Side-chain substitutions in a minibinder against a Kalanchoe S-protein homolog

The site on this S-protein homolog from Kalanchoe fedtschenkoi posed a mixed chemical problem. A binder had to cover aromatic and methionine side chains on the target's strands while accommodating an adjacent loop of serines and aspartates, whose polar groups are costly to remove from water. All structures and binding effects described here were computed, and none was measured experimentally.

Target sequence: MRSLLLIALVCTWVLNGDAETNEDLQWAKTHVRLFNKSERGVSMVEQCWSSDDDLGPHTVGFGQYYEFTFRPNWWGTTKFMCKVMFNNDGVWKYFLAYKYWRDSPVCAAKRQCDWDVNETQACRFDGQVCIKYT

Starting sequence of the 75-residue binder: QNEQAESRASVRTMREAMRRYKRAKQQADDQQQQQQGKKGKRKKAQQAIEQRIVQFLRRNGLSDQEIEFMLQFLQ

The predicted pose of the binder on its target:
């Protein structure tokens, strides 16, 4: 009798153990990194935003990165746009750093979406997505 | 020399455009649910929303490059 109760509690716990808590939502956070891979070895200023957030400008030294995190929304509509300027030259270049349908098949499983960013393009680490600015 | 302030102003304008697009799209989708299945009317509404967003971005001084970027990724 007591063994059947323990088995039932474990099975119930396993079968109903999908957590609907805030902790599970935190485990769904996605990390994005923008690596400065300047062809000239110069500094990069970057600013990223979504409709809800402006992450502000940051200066990233050559070979360094800027990282941010977010939770993709339930509807899969979260987008992060970024712009970059190299060597403080006044020329901003734009790319879409996160779009759910493009990036989540690769990035969501690892919760990591990394970009090599240079003066002509931004390439996701898997090499399957490269965005030329012009 | 105020490149960071200009960058924040440009981003504020783009974010407001994203919010305006979301609101207009939701209103159009709510009307579509009421009318069910009018594809041509949805396409016309989408084009009207995009034209209003372009006008807003231009009025706030964004370049053609910035506007094209926004149009490519607003949807």
């Amino acid at each position: 009798m007591r063994s059947l109760l323990l088995i039932a509690l474990v099975c119930t716990w396993v079968l109903n153990g999908d957590a609907e808590t805030n902790e599970d939502l935190q485990w769904a956070k996605t990390h994005v990194r923008l690596f400065n891979k300047s062809e000239r070895g110069v500094s990069m200023v970057e600013q990223c935003w979504s409709s809800d957030d402006d992450l502000g400008p940051h200066t990233v030294g050559f070979g360094q990165y800027y990282e941010f995190t977010f939770r993709p929304n339930w509807w899969g509509t979260t987008k992060f746009m970024c712009k970059v300027m190299f060597n403080n030259d006044g020329v901003w270049k734009y790319f879409l750093a996160y779009k759910y349908w493009r990036d989540s098949p690769v990035c969501a499983a690892k919760r990591q979406c990394d970009w090599d960013v240079n003066e002509t393009q931004a390439c996701r680490f898997d090499g399957q997505v490269c965005i030329k600015y012009t | 020399q105020n490149e960071q302030a200009e960058s924040r102003a440009s981003v504020r304008t783009m974010r407001e455009a994203m919010r305006r697009y979301k609101r207009a799209k939701q209103q159009a989708d709510d009307q579509q649910q009421q009318q069910q299945g009018k594809k041509g009317k949805r396409k016309k509404a989408q084009q009207a929303i995009e034209q209003r967003i372009v006008q807003f971005l231009r009025r706030n001084g964004l370049s053609d490059q910035e506007i094209e970027f926004m149009l490519q990724f607003l949807q």

Binder helix 1 lay along the target's Trp49 and its Ser50–Asp54 loop, while helix 3 covered the target's Met81, Tyr94, Phe95 and Leu96. Each mutant was compared with the template, meaning the best design up to that point. All substitutions were in the binder.

1. The combination of Arg15→Glu, Arg19→Gln and Phe69→His was a large predicted loss for binding, and the mutant could not be placed reliably. In helix 1, Arg15 had lain against the target's Trp49, Asp53 and Asp54 and hydrogen-bonded to the backbone of Ser50, Ser51 and Asp52, while Arg19 bonded to the Ser51 backbone. Phe69, in helix 3, had covered the target's Met81, Tyr94 and Phe95. Glutamate beside aspartates may have been repelled, but the three effects could not be separated.

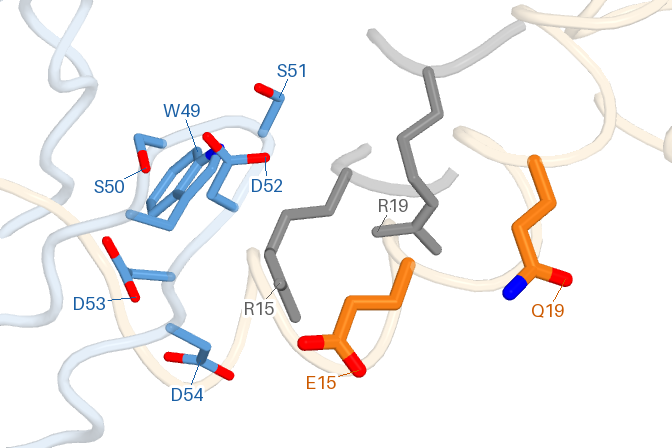
Arg15→Glu and Arg19→Gln overlaid on the template's pose near target residues Trp49 to Asp54, with old side chains gray, new ones orange and the target's residues blue. Only one of the repeated predictions is pictured each time, with dashes for its possible hydrogen bonds; the discussion ignores those that don't recur across predictions.

2. For predicted binding to the target, Arg15→Tyr alone was very harmful. No dependable binding geometry emerged. A rigid ring probably could not follow the path of arginine's flexible chain between the target's Trp49 and acidic loop.

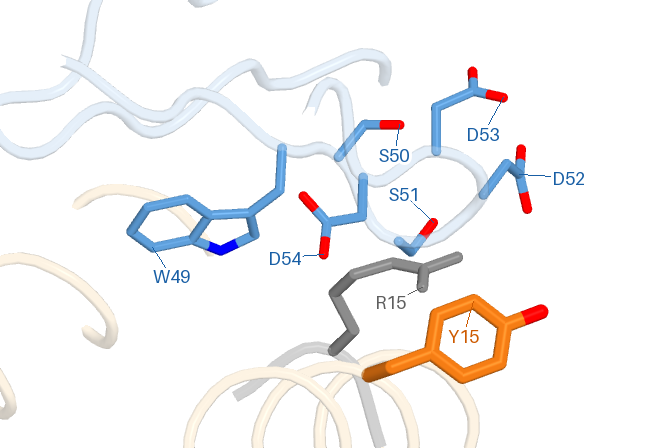
Arg15→Tyr overlaid on the template's pose, with target residues Trp49 to Asp54.

3. As a variant of the template, Lys22→Glu was predicted to be a stronger binder. This helix 1 position hydrogen-bonded to the target's Ser51 both before and after, and a backbone bond to the target's Lys79 shifted from binder Gln75 to Leu74. These contacts did not clearly explain the gain. The mutant became the template.

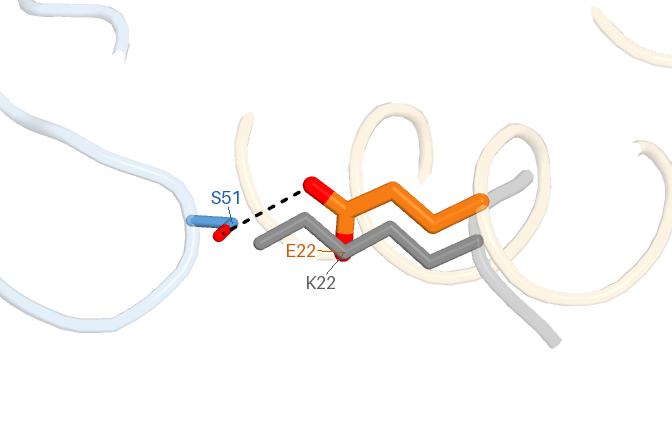
Lys22→Glu beside the target's Ser51.

4. Together, Met14→Phe, Arg15→Glu and Phe73→Ile amounted to a severe loss in modelled binding, leaving the complex ill-defined. Met14, in helix 1, had rested on the target's Trp49 and Tyr94, and Phe73, in helix 3, on its Leu96 and Ile131. Glutamate again faced the acidic loop, a plausible liability, although the reshaped hydrophobic contacts could also have been responsible.

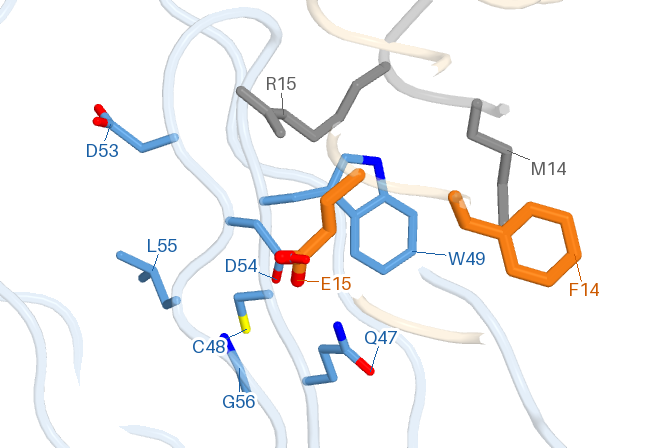
Arg15→Glu and Met14→Phe overlaid on the template's pose, with target residues Gln47 to Trp49 and Asp53 to Gly56.

5. Arg19→Asn was highly detrimental to predicted binding, and the mutant's position on the target became uncertain. Asparagine can donate hydrogen bonds, but it was probably too short to reach the target's Ser51 backbone as arginine had. It also removed a positive charge near the acidic loop.

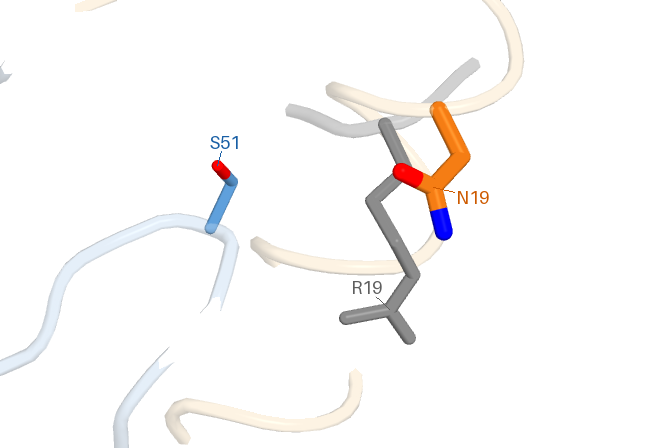
Arg19→Asn overlaid on the template's pose beside the target's Ser51.

6. The mutant carrying Met14→Gln, Phe73→Tyr and Leu74→Phe was expected to bind far more weakly than the template and had no well-defined docking arrangement. The first two substitutions brought polar groups into hydrophobic contacts, and the third enlarged a loop residue whose backbone had bonded to the target's Lys79. Any of them could have contributed.

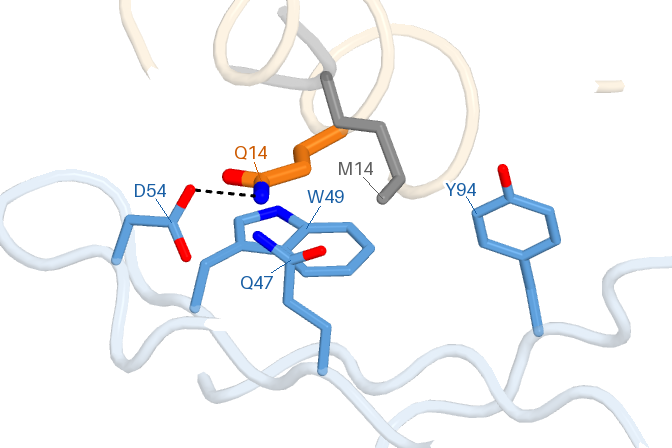
Met14→Gln with the target's Gln47, Trp49, Asp54 and Tyr94.

7. Met18→Phe registered as a large loss for computed binding, with no trustworthy placement. From helix 1, Met18 had fitted against the target's Ser50, Ser51 and Met81, where loop meets strand. Phenylalanine is also hydrophobic, so its greater width and rigidity were the likelier problem.

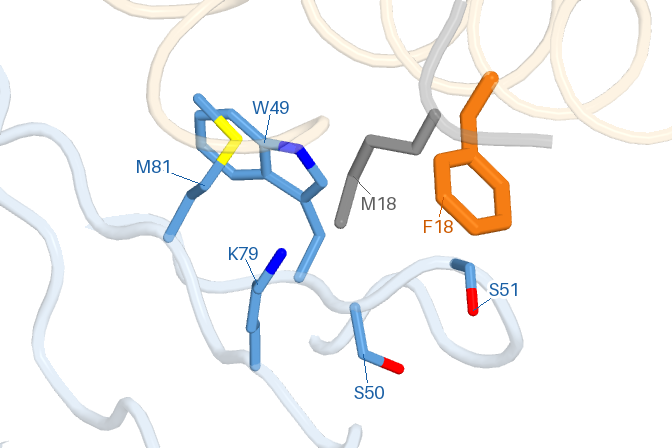
Met18→Phe with the target's Trp49, Ser50, Ser51, Lys79 and Met81.

8. For modelled binding, Glu3→Val, Arg15→Lys and Phe69→Lys were jointly very damaging, and the binding mode was unresolved. Glu3, in helix 1, had made no persistent contact. Lysine kept the charge at position 15 without arginine's spread of hydrogen-bond donors, while at position 69 it replaced a ring on a hydrophobic patch with a charge. The mutant therefore did not show whether Lys15 alone was tolerable.

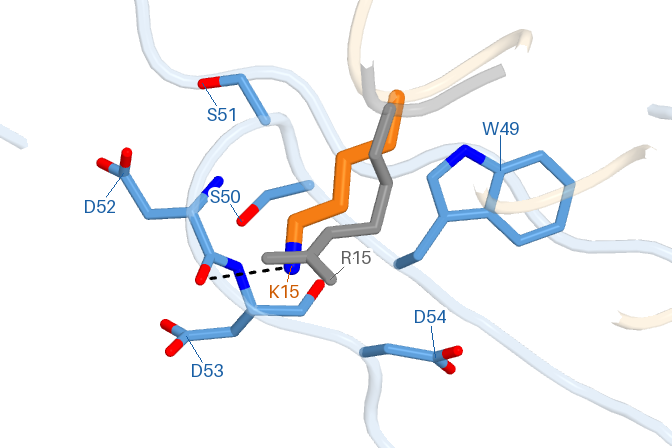
Arg15→Lys with target residues Trp49 to Asp54.

9. With Val11→Ile, Glu66→Leu and Met70→Asp, the design was a much weaker predicted binder that could not be docked with certainty. Val11, in helix 1, had touched the target's Trp49 and Asp54. In helix 3, Glu66 had hydrogen-bonded to the target's Tyr94, and Met70 had lain on its Met81. Leucine cannot make that bond, and aspartate is a poor partner for methionine, but no single cause was isolated.

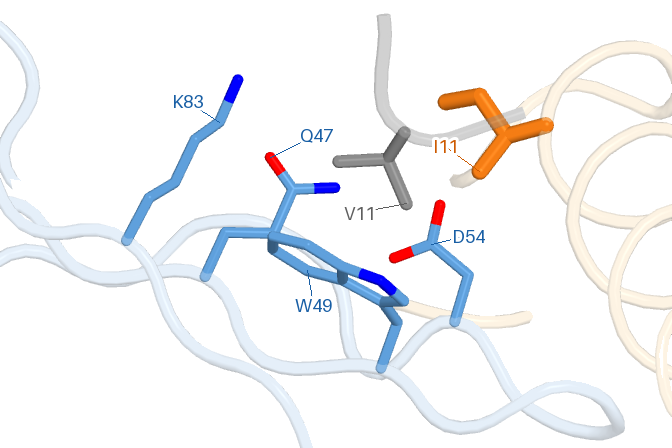
Val11→Ile overlaid on the template's pose, with the target's Gln47, Trp49, Asp54 and Lys83.

10. Arg19→Ser represented a major loss for predicted binding and again left the complex poorly determined. Like asparagine, serine is short and neutral. The two results suggested that polarity alone could not replace arginine's reach to the target's Ser51 backbone, its charge, or both.

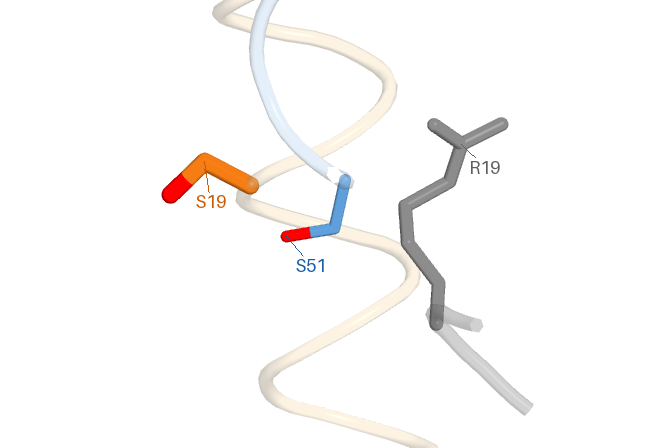
Arg19→Ser overlaid on the template's pose beside the target's Ser51.

11. Glu66→Lys was harmful to computed binding. Lysine still lay against the target's Tyr94 but lost the hydrogen bond to it, and neighboring binder residue Gln65 lost contact with the same ring. The position seemed to favor an acceptor for the tyrosine hydroxyl, which lysine cannot supply.

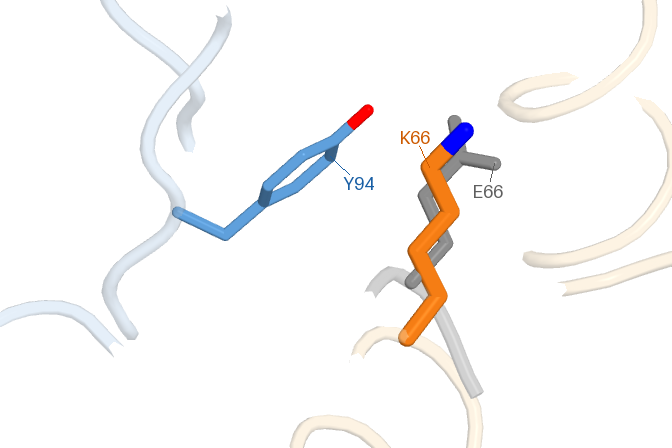
Glu66→Lys beside the target's Tyr94.

12. The Arg15→Met mutant was predicted to bind more strongly than the template. Methionine gave up the backbone hydrogen bonds but nestled against the target's Trp49 and the whole stretch from Ser51 to Asp54. Binder Arg8 gained a salt bridge to the target's Asp54, and Arg19 added contact with its Ser51. A long, flexible chain thus appeared to matter more here than positive charge. This mutant became the template.

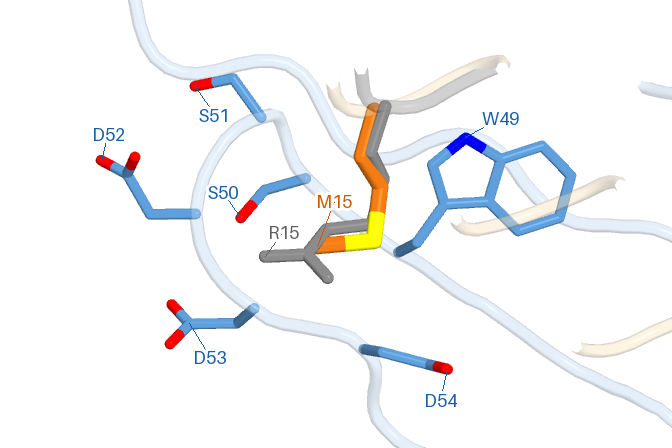
Arg15→Met with target residues Trp49 to Asp54.

13. Val11→Ser was a large loss for expected binding. Valine had contacted the target's Gln47 and Trp49, whereas serine reached only Trp49, and binder Gln65 lost its contacts with the target's Trp92 and Tyr94. A new salt bridge from binder Arg12 to the target's Asp54 and renewed Met14 contact with its Tyr94 did not compensate. A small hydroxyl side chain probably covered the tryptophan less well than valine had.

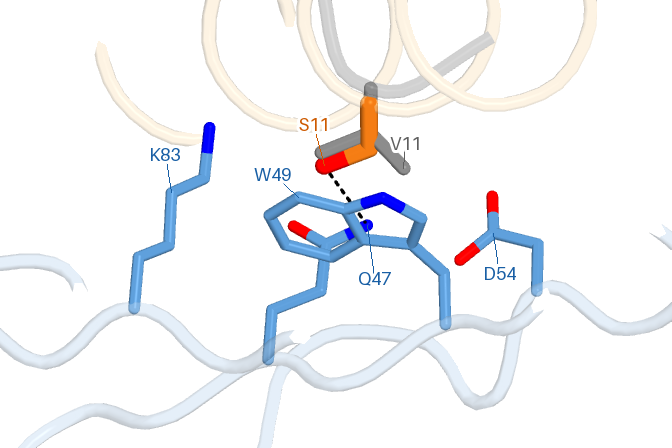
Val11→Ser with the target's Gln47, Trp49, Asp54 and Lys83.

14. For predicted binding, Gln4→Glu, Met15→Arg and Phe73→Ala were together inconsequential, and the template was retained. Position 4, in helix 1, lost a marginal contact with the target's Pro57, and Arg15 restored its hydrogen bonds to the loop backbone. Ala73 kept the target's Leu96, lost Ile131 and gained Met81, which binder Leu74 now also touched. The ring at position 73 was dispensable in this combination, although opposing effects may have cancelled.

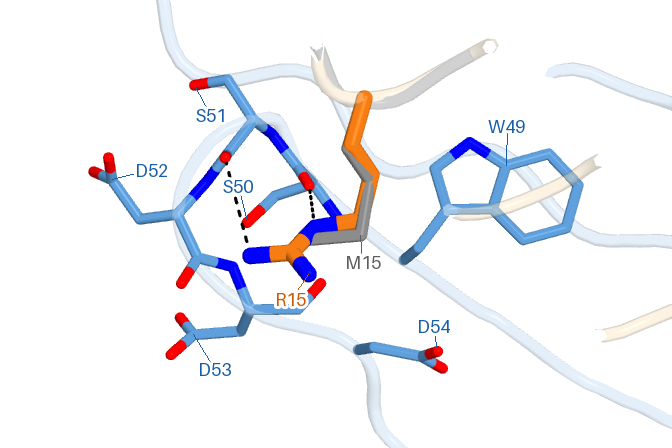
Met15→Arg with target residues Trp49 to Asp54.

15. As a variant of the template, Ser7→Gly was an about equally effective binder by prediction and was not adopted. Serine, in helix 1, had hydrogen-bonded to the target's Gln47 and Lys83, whereas glycine only grazed Lys83. The binder's Arg8 salt bridge and its Val11 contact with the target's Gln47 also disappeared. These interactions apparently contributed little overall, perhaps because water competed for the polar groups.

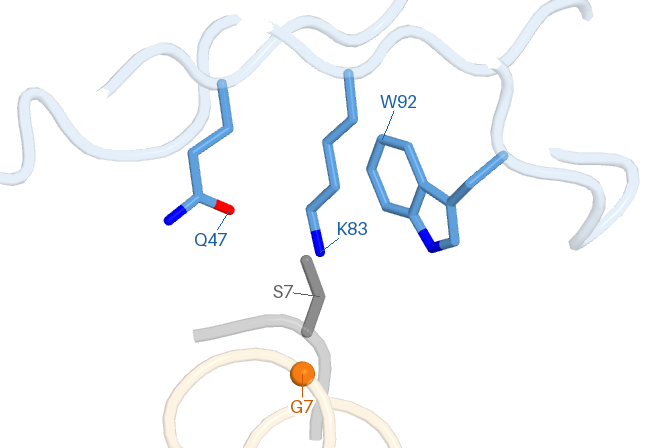
Ser7→Gly with the target's Gln47, Lys83 and Trp92.

16. Met15→Tyr was a steep loss for modelled binding and yielded no credible complex. Tyrosine had now fared badly in place of both arginine and methionine, supporting the inference that the space along the target's Trp49 and acidic loop suited a slender chain better than this ring.

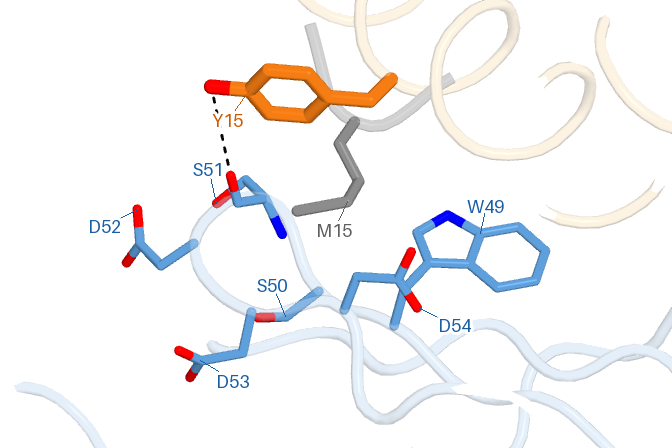
Met15→Tyr with target residues Trp49 to Asp54.

17. For predicted binding to the target, Arg8→Gln, Ala9→Arg and Ala48→Arg were collectively beneficial. In helix 1, position 8 exchanged its salt bridge to the target's Asp54 and its contact with Pro57 for a hydrogen bond to Gln47, which binder Ser7 and Val11 no longer contacted. Neither Arg9, in helix 1, nor Arg48, in helix 2, engaged the target consistently, though they might have acted through overall charge or the binder's fold. The gain could not be assigned to one substitution, and all three were kept.

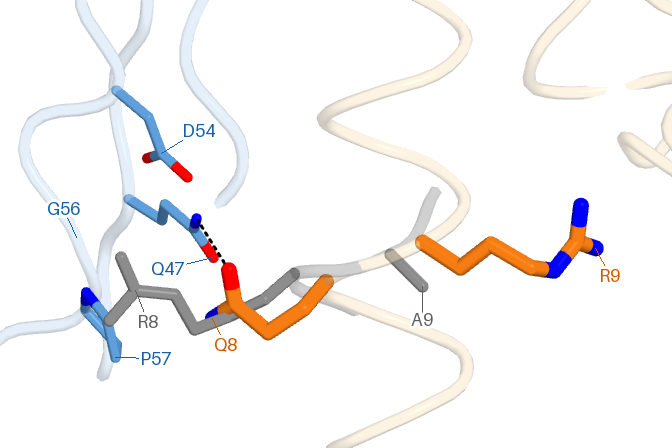
Arg8→Gln and Ala9→Arg with the target's Gln47, Asp54, Gly56 and Pro57.

This last mutant was the best design overall. It carried Arg8→Gln, Ala9→Arg, Arg15→Met, Lys22→Glu and Ala48→Arg, had a well-defined modelled interface, and was predicted to bind far better than the starting design.

Final sequence: QNEQAESQRSVRTMMEAMRRYERAKQQADDQQQQQQGKKGKRKKAQQRIEQRIVQFLRRNGLSDQEIEFMLQFLQ

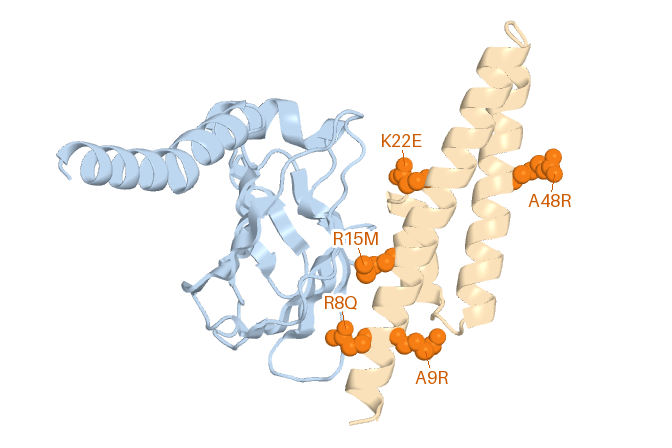
The whole final complex, with the target pale blue, the binder pale orange and the side chains that differ from the start as orange spheres.

Overall, the predictions favored close-fitting nonpolar side chains on helix 1: valine at binder position 11 against the target's Trp49, methionine at 15 between Trp49 and the acidic loop, and methionine at 18 against Ser50, Ser51 and Met81. Arginine was workable at 15 and preferred at 19, where it reached the target's Ser51 backbone. On helix 3, they favored a hydrogen-bond acceptor, Glu66, for the target's Tyr94. Binder Met14, Phe69 and Met70 supplied further hydrophobic contact but were changed only in combination, so their individual importance remained uncertain. Glutamate was preferred to lysine at 22, for unclear reasons, while positions 4, 7, 8 and 73 appeared more permissive. The predictions argued against tyrosine at 15, phenylalanine at 18, serine at 11, short neutral residues at 19 and lysine at 66, and more tentatively against glutamate at 15, facing the target's aspartates.